Student: The target is a DUF3572 domain-containing protein from Alphaproteobacteria: MAKREPEPGLQDAETVGLAALAFLAEDAPRLGRFLALTGIGPDQLRSAADAPETLLAVLDHLLGDESLLLVFASTRGIRPETLVPAREALARTLGSETVHE

The starting antibody Fv, numbered sequentially along each chain, is: VH: QVHLVQSGSELKKPGASVKVSCKASGYTLTDYLMKWVRQAPGQGLEWMGWISAKLDKPAYAQGFTGRFVFSLDTSVDTAFLEISSLKTEDTGIYYCATSEPEYEDGLFYYDYRLEVWGRGTLVTVSS VL: QSVLTQPPSASGTPGQSVNISCSGSSSLIRYQFMYWYQQLPGTAPKLLIYRDDERPSGVPDRFSGSKSDTSASLAISGLRSEDEADYYCATQRIYPARLLFGGGTKLTVL

A model of the two together, with the target as the first chain:
Amino acid sequence: MAKREPEPGLQDAETVGLAALAFLAEDAPRLGRFLALTGIGPDQLRSAADAPETLLAVLDHLLGDESLLLVFASTRGIRPETLVPAREALARTLGSETVHE
Amino acid sequence: QVHLVQSGSELKKPGASVKVSCKASGYTLTDYLMKWVRQAPGQGLEWMGWISAKLDKPAYAQGFTGRFVFSLDTSVDTAFLEISSLKTEDTGIYYCATSEPEYEDGLFYYDYRLEVWGRGTLVTVSS
Amino acid sequence: QSVLTQPPSASGTPGQSVNISCSGSSSLIRYQFMYWYQQLPGTAPKLLIYRDDERPSGVPDRFSGSKSDTSASLAISGLRSEDEADYYCATQRIYPARLLFGGGTKLTVL
Repeated sequence: MAKREPEPGLQDAETVGLAALAFLAEDAPRLGRFLALTGIGPDQLRSAADAPETLLAVLDHLLGDESLLLVFASTRGIRPETLVPAREALARTLGSETVHE
Repeated sequence: QVHLVQSGSELKKPGASVKVSCKASGYTLTDYLMKWVRQAPGQGLEWMGWISAKLDKPAYAQGFTGRFVFSLDTSVDTAFLEISSLKTEDTGIYYCATSEPEYEDGLFYYDYRLEVWGRGTLVTVSS
Repeated sequence: QSVLTQPPSASGTPGQSVNISCSGSSSLIRYQFMYWYQQLPGTAPKLLIYRDDERPSGVPDRFSGSKSDTSASLAISGLRSEDEADYYCATQRIYPARLLFGGGTKLTVL
């Protein structure tokens, strides 16, 4: 049995995150709201698009807006409940120290 | 060009409330993100968050999600910060600040840049 | 959570140059735009540098910014007595979203 690279959970999480980012980018008002909430510009987002922090921010943005989440899920044929595990997988890649806010 | 005029100093007792105003002139407030920054006496700058007429909810930084409320009155281009149940550690200068929206790749967007500042409102909370 | 670290003080003589450093993780510095603010005593802060190295209108070119993966620097050449102030670096964090300030550097011009 051949070994796979990287871990399927993280790679699947990155794929969901990138799909979510692409979904936001399809609609200028949706992207603009995300940029305002995160305080970054389109060029900065583009250069950091695959960073775990960026994908995590995108998934949290969707998880915090039920109507937007349901549109994303319907549009991409993705079950909404898969976003929480994806978010958690991305958060683990950031968690080398304990942060309490 | 936007000018931000803040209300005067406030002296309060613990448990009271205060409402700081920040009036924009030169442009309509609906076109801007109004940002708030705190500076405790002798300390550095601390981001509190922002409010916009165009977005559904204000954004609050961690530590400011309870007793601190941002609001707007766009009819008089004025932003407000209300602090309830005041504590002595709330003593500090409260600044409003904003920047022009940016245009890039066919999008208008707002960053957290603090280009135009009010003079600050000193809130003193003491028994 | 990562922080931006600045020396608490810096000094220089009129006409010389000084650099004020700001250090942090690459997630705070490499991937984020760096901002610099000047605060003269008793006044509101003023934006000096945005997007790492850009100056707003009215800021003289003797103020300049630069950065590497884990450090940023504000350079001030041709020091003047009116440059005595506190200087803050700041970055925009993507997650959780906020502007994160350094602790500030008090610049003295001898």

Tutor: All the structures and outcomes we discuss are model predictions, and none is an experimental result.

Student: After heavy-chain Tyr110Ile + Tyr112Thr and light-chain Tyr31Arg, does the binder attach better?

Tutor: No, it is predicted to attach less well, so the starting design remains the template. Heavy-chain Tyr112 in CDR-H3 hydrogen-bonds to the backbone of target Leu37 and rests against Thr38 and Gly39, while the shorter threonine makes no stable contact. Heavy-chain Ile110 keeps only a faint touch on target Gly39, and light-chain Arg31 loses the tyrosine's brush with target Gln44. The binder also shifts, so no single mutation can be blamed.

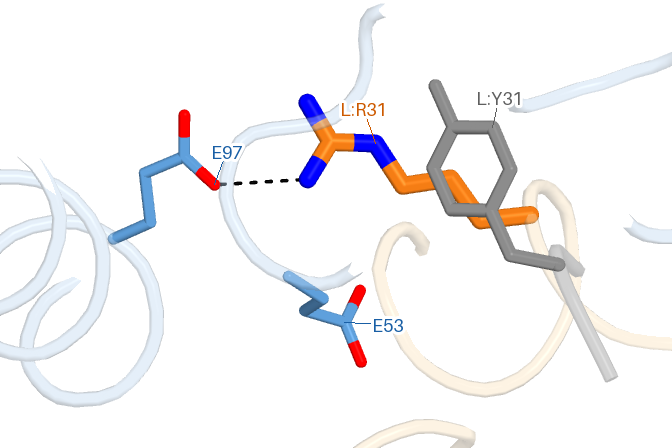
Light-chain Tyr31Arg is shown with target Glu53 and Glu97, with the old side chain gray, the new one orange and target residues blue. These views use one predicted model apiece and draw its polar contacts as dashes; some don't hold up in repeat predictions, and the text doesn't count them.

Student: Is the binder improved by heavy-chain Asp105Leu + Tyr110Arg?

Tutor: It appears not; predicted binding worsens, and the template stands. Heavy-chain Asp105 forms a salt bridge with target Arg46, despite lying near the like-charged Asp43. Leucine gives that up and leans on target Leu31, while heavy-chain Arg110 settles against target Gly39. The binder moves, and the bridge from heavy-chain Asp56 to target Arg33 also breaks. The new packing may not repay those lost charge pairs.

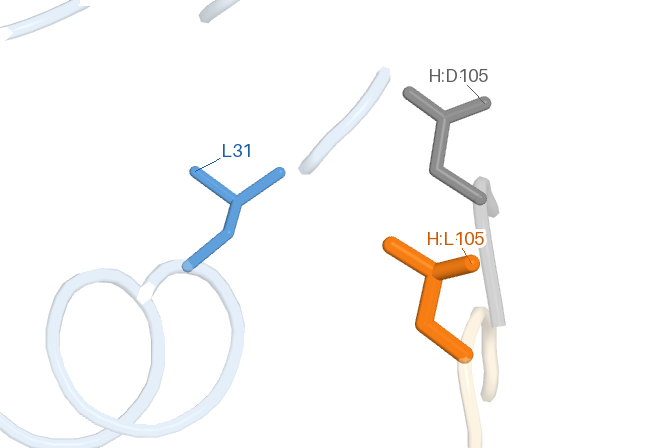
Heavy-chain Asp105Leu is shown beside target Leu31, with the old binder laid onto the new pose.

Student: Is complex formation favoured or disfavoured by light-chain Tyr95Lys?

Tutor: Strongly disfavoured in the prediction, so we keep the tyrosine. From CDR-L3 it lies against target Glu53, Leu56, Ala57 and Asp60, and hydrogen-bonds to Asp60 and Arg87. With lysine, no reliable binding arrangement emerges. A positive charge might seem suited to those acids, but a flexible chain probably cannot replace the ring, and Arg87 could repel it.

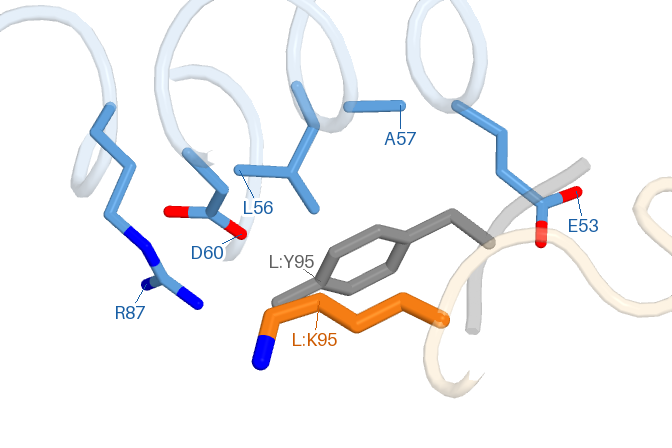
Light-chain Tyr95Lys is shown with target Glu53, Leu56, Ala57, Asp60 and Arg87.

Student: Does the binder attach better with heavy-chain Tyr112Leu and light-chain Phe33Gly + Ile94Phe?

Tutor: No, predicted attachment is far weaker, and the template is unchanged. In the template, heavy-chain Tyr112 bonds to the target backbone, light-chain Phe33 covers target Gln44, and light-chain Ile94 fits against target Ile40 and Glu53. The candidate has no trustworthy placement, so I cannot say which disturbance matters most.

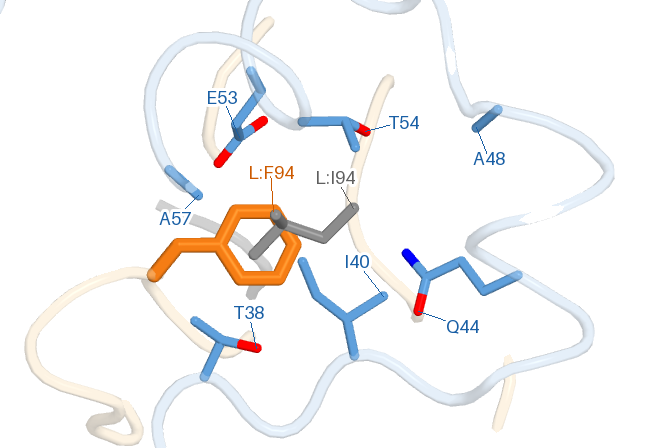
Light-chain Ile94Phe is shown among target Thr38, Ile40, Gln44, Ala48, Glu53, Thr54 and Ala57.

Student: Do heavy-chain Glu104Asn + Tyr112Phe improve it?

Tutor: It appears not; modelled binding worsens, and both are dropped. Heavy-chain Glu104 sits against target Pro42 and Asp43 and hydrogen-bonds to the Asp43 backbone. Asparagine removes the like-charge pairing but makes no lasting contact. Heavy-chain Phe112, lacking the hydroxyl, loses the bond to target Leu37 and only grazes Gly39. The binder shifts too, and these losses seem to outweigh any relief of repulsion.

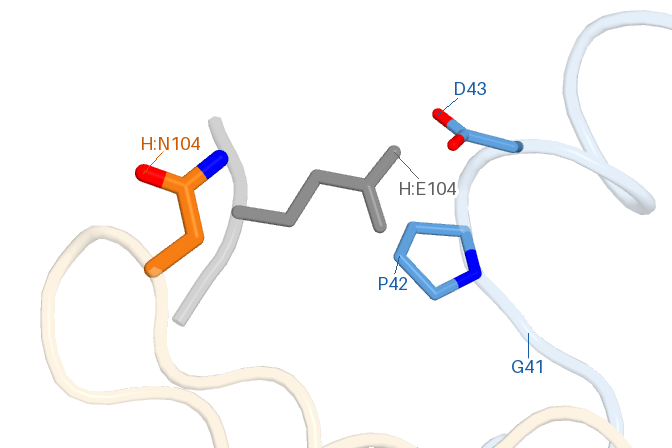
Heavy-chain Glu104Asn is shown near target Gly41, Pro42 and Asp43.

Student: Does light-chain Phe33Asn favour or disfavour the complex?

Tutor: It is predicted to favour it, and this candidate becomes the template. The phenylalanine in CDR-L1 presses on target Gln44, whereas asparagine hardly meets it. Nearby, light-chain Tyr31 gains a backbone hydrogen bond to target Gln44 and packing against Ser47, and light-chain Gln32 now bonds to target Glu53. Removing the ring may let the loop seat better, although hydrogen bonds from heavy-chain Gln62 and light-chain Gln92 are lost.

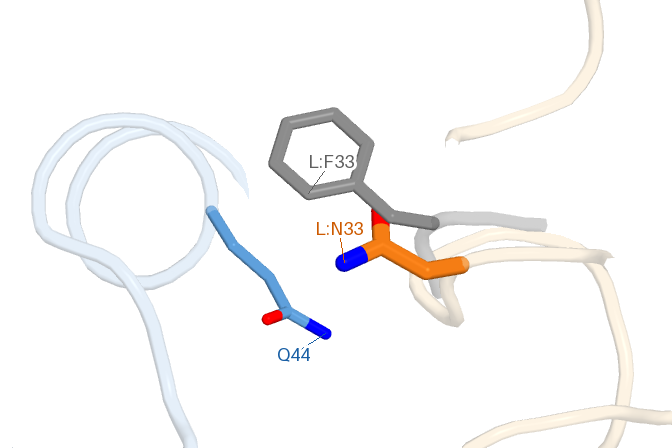
Light-chain Phe33Asn is shown beside target Gln44.

Student: After heavy-chain Leu107Ser, does it attach better?

Tutor: No, it is expected to attach far less well, so leucine stays. This CDR-H3 residue lies against Leu31 and Leu35 on a target helix, while serine only skims Ala28. A small polar side chain presumably leaves that hydrophobic patch uncovered. Some of the newly gained CDR-L1 contacts disappear too.

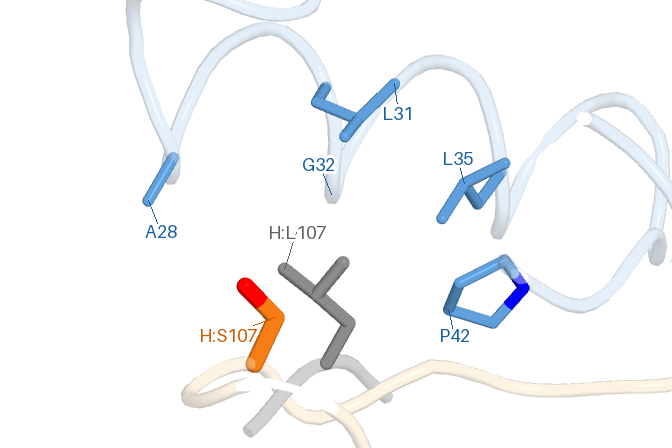
Heavy-chain Leu107Ser is shown with target Ala28, Leu31, Gly32, Leu35 and Pro42.

Student: Is the binder improved by heavy-chain Tyr32Arg and light-chain Gln32Asn?

Tutor: It appears so; predicted binding improves, and both enter the template. Heavy-chain position 32, in CDR-H1, has no stable target contact before or after. Light-chain position 32 trades its hydrogen bond to target Glu53 for a faint touch on Gln44. These contacts do not explain the gain, and neither mutation can be credited alone.

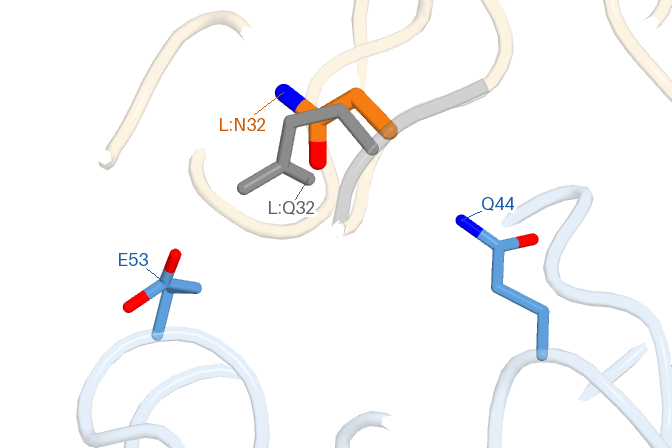
Light-chain Gln32Asn is shown with target Gln44 and Glu53.

Student: Is complex formation favoured or disfavoured by light-chain Tyr31Lys?

Tutor: Disfavoured, as computed, so the tyrosine remains. Its ring spreads over target Ser47, Ala48 and Ala51. Lysine keeps the backbone bond to target Gln44 and adds a bond to the Ser47 backbone, but packs only against Ala48. Broad coverage of these small residues seems worth more than the added hydrogen bond.

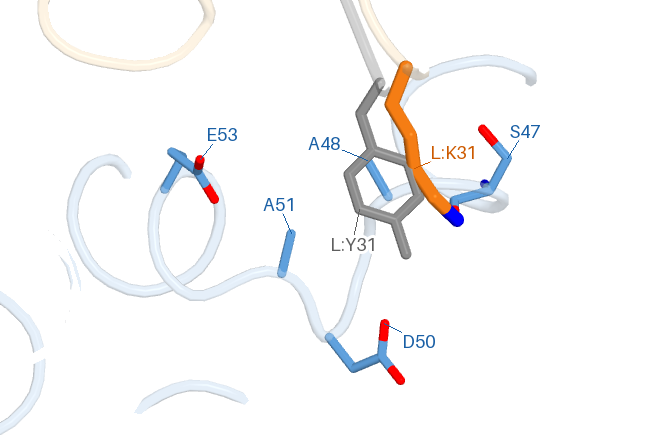
Light-chain Tyr31Lys is shown with target Ser47, Ala48, Asp50, Ala51 and Glu53.

Student: With heavy-chain Phe108Met and light-chain Arg93Lys + Tyr95Leu, does it attach better?

Tutor: No, predicted attachment is much poorer, and none is kept. Light-chain Leu95 retains packing only on target Leu56 and cannot hydrogen-bond to Asp60 or Arg87. Light-chain Lys93 loses the arginine's salt bridge to target Glu101, and heavy-chain Met108 loses a marginal contact with target Gly32. I suspect the tyrosine most, given its earlier sensitivity, but this candidate does not isolate it.

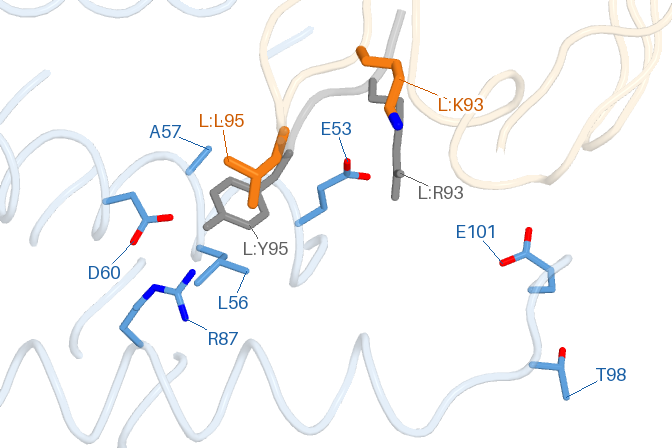
Light-chain Tyr95Leu + Arg93Lys are shown with target Glu53, Leu56, Ala57, Asp60, Arg87, Thr98 and Glu101.

Student: Is it improved by heavy-chain Thr28Ser + Leu107Phe + Tyr109Asn?

Tutor: It appears so in the prediction, and this is the new template. Heavy-chain Phe107 extends the leucine's coverage of target Leu31 and Leu35 to Ala28 and Gly32. Heavy-chain Asn109 keeps target Pro42 but gives up the tyrosine's packing on Leu35, Ile40 and Gly41, and heavy-chain position 28 makes no stable contact either way. A larger hydrophobe at 107 would fit the serine result, though the gain belongs to the combination.

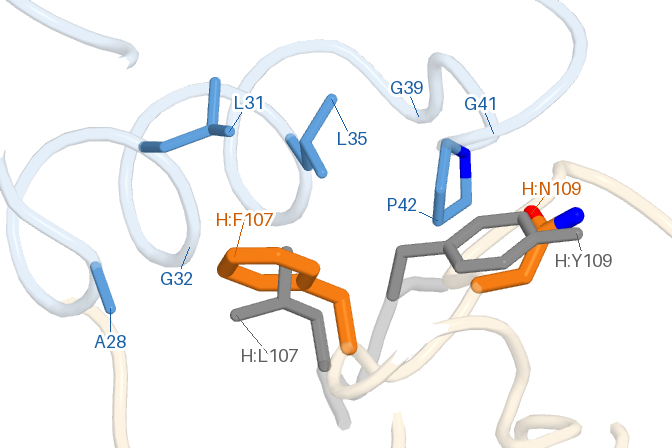
Heavy-chain Leu107Phe + Tyr109Asn are shown with target Ala28, Leu31, Gly32, Leu35, Gly39, Gly41 and Pro42.

Student: Do heavy-chain Leu55Lys and light-chain Tyr95Ser favour or disfavour the complex?

Tutor: They are predicted to disfavour it heavily, so the template holds. Heavy-chain Leu55 in CDR-H2 rests on target Ala36 and Leu37, and lysine keeps only Leu37. Light-chain Ser95 still touches target Leu56 and Ala57 and bonds to Asp60 and, through its backbone, Glu53, but loses Arg87. The binder shifts, and heavy-chain Asp56 parts from target Arg33. A hydroxyl without the ring's reach may be insufficient, though either mutation could contribute.

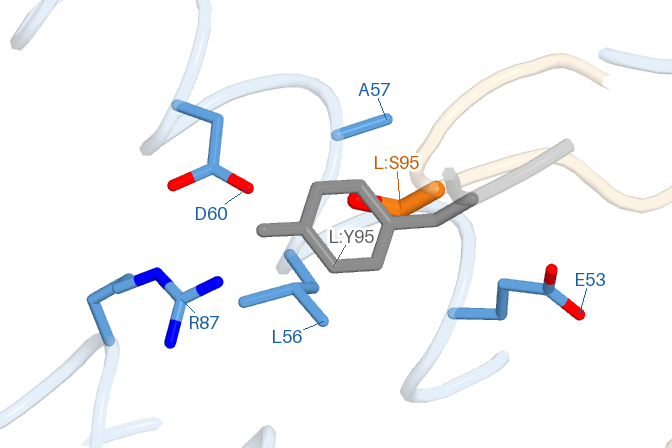
Light-chain Tyr95Ser is shown with target Glu53, Leu56, Ala57, Asp60 and Arg87.

Student: After heavy-chain Asp111Glu + Tyr112Phe and light-chain Arg98Lys, does it attach better?

Tutor: No, the model has it attaching less well, and we keep the template. Heavy-chain position 111 grazes target Gly39 either way. Heavy-chain Phe112 sits more firmly on target Thr38 and Gly39 than the tyrosine now does, but no longer brushes Leu37. Light-chain Lys98 loses a faint contact with target Glu101. These small changes do not clearly account for the decline.

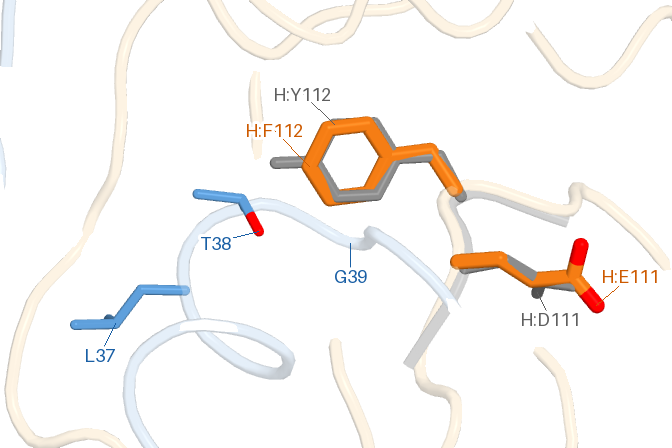
Heavy-chain Tyr112Phe + Asp111Glu are shown with target Leu37, Thr38 and Gly39.

Student: Is the binder improved by light-chain Tyr95Met?

Tutor: It appears not; predicted binding worsens sharply, so tyrosine stays. Methionine still lies against target Glu53, Leu56, Ala57 and Asp60, but the hydrogen bonds to Asp60 and Arg87 vanish. Together with the other substitutions here, this suggests the site needs both a bulky ring and the hydroxyl at its tip.

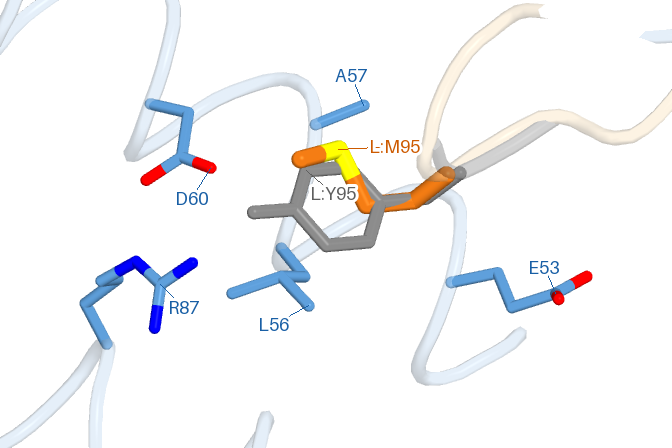
Light-chain Tyr95Met is shown with target Glu53, Leu56, Ala57, Asp60 and Arg87.

Student: Is complex formation favoured or disfavoured by light-chain Arg93Thr?

Tutor: Neither; predicted formation is about the same, and the mutation is not adopted. In this template the arginine no longer bridges to target Glu101 and only brushes Glu97. Threonine makes no stable contact, so there seems little to lose.

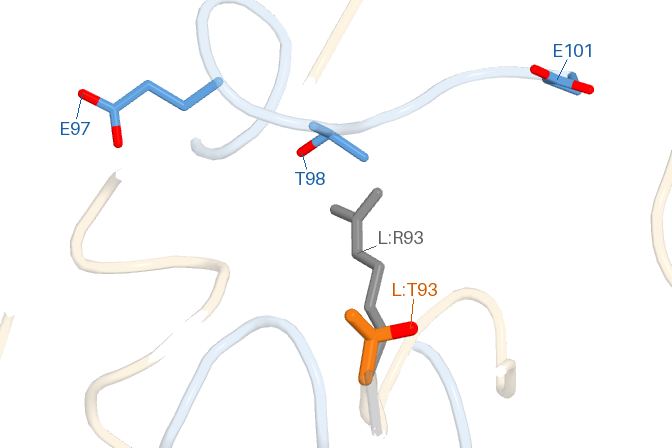
Light-chain Arg93Thr is shown near target Glu97, Thr98 and Glu101.

Student: Which design is best overall?

Tutor: The one carrying heavy-chain Thr28Ser + Tyr32Arg + Leu107Phe + Tyr109Asn and light-chain Gln32Asn + Phe33Asn. It is predicted to bind far better than the start, with a confidently modelled interface.

Its sequence is: VH: QVHLVQSGSELKKPGASVKVSCKASGYSLTDRLMKWVRQAPGQGLEWMGWISAKLDKPAYAQGFTGRFVFSLDTSVDTAFLEISSLKTEDTGIYYCATSEPEYEDGFFNYDYRLEVWGRGTLVTVSS VL: QSVLTQPPSASGTPGQSVNISCSGSSSLIRYNNMYWYQQLPGTAPKLLIYRDDERPSGVPDRFSGSKSDTSASLAISGLRSEDEADYYCATQRIYPARLLFGGGTKLTVL

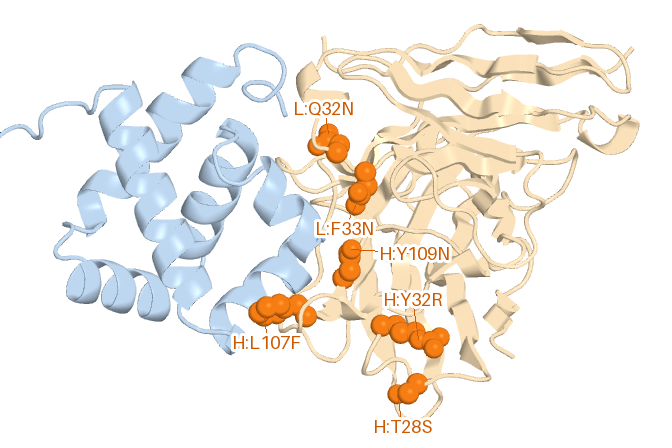
The whole final complex is shown with the target pale blue, the binder pale orange and side chains that differ from the start as orange spheres.

Student: What does this target want from a binder?

Tutor: The predictions favour tyrosine at light-chain 95, covering target Leu56 and Ala57 while bonding to Asp60 and Arg87, and a large hydrophobe at heavy-chain 107 over target Leu31 and Leu35. In CDR-L1 they favour tyrosine at 31, across target Ser47, Ala48 and Ala51, with asparagine rather than phenylalanine at 33.

Supporting contacts, never tested singly, include heavy-chain Asp56 and Asp105 pairing with target Arg33 and Arg46, heavy-chain Glu104 bonding to the target Asp43 backbone, heavy-chain Trp50 and Leu55 on target Leu37, and light-chain Ile94 on target Ile40.

The predictions argue against replacing light-chain Tyr95, putting a small polar residue at heavy-chain 107, or trading the light-chain Tyr31 ring for lysine. Changing heavy-chain Tyr112 also looks risky, though it is only ever altered alongside other residues.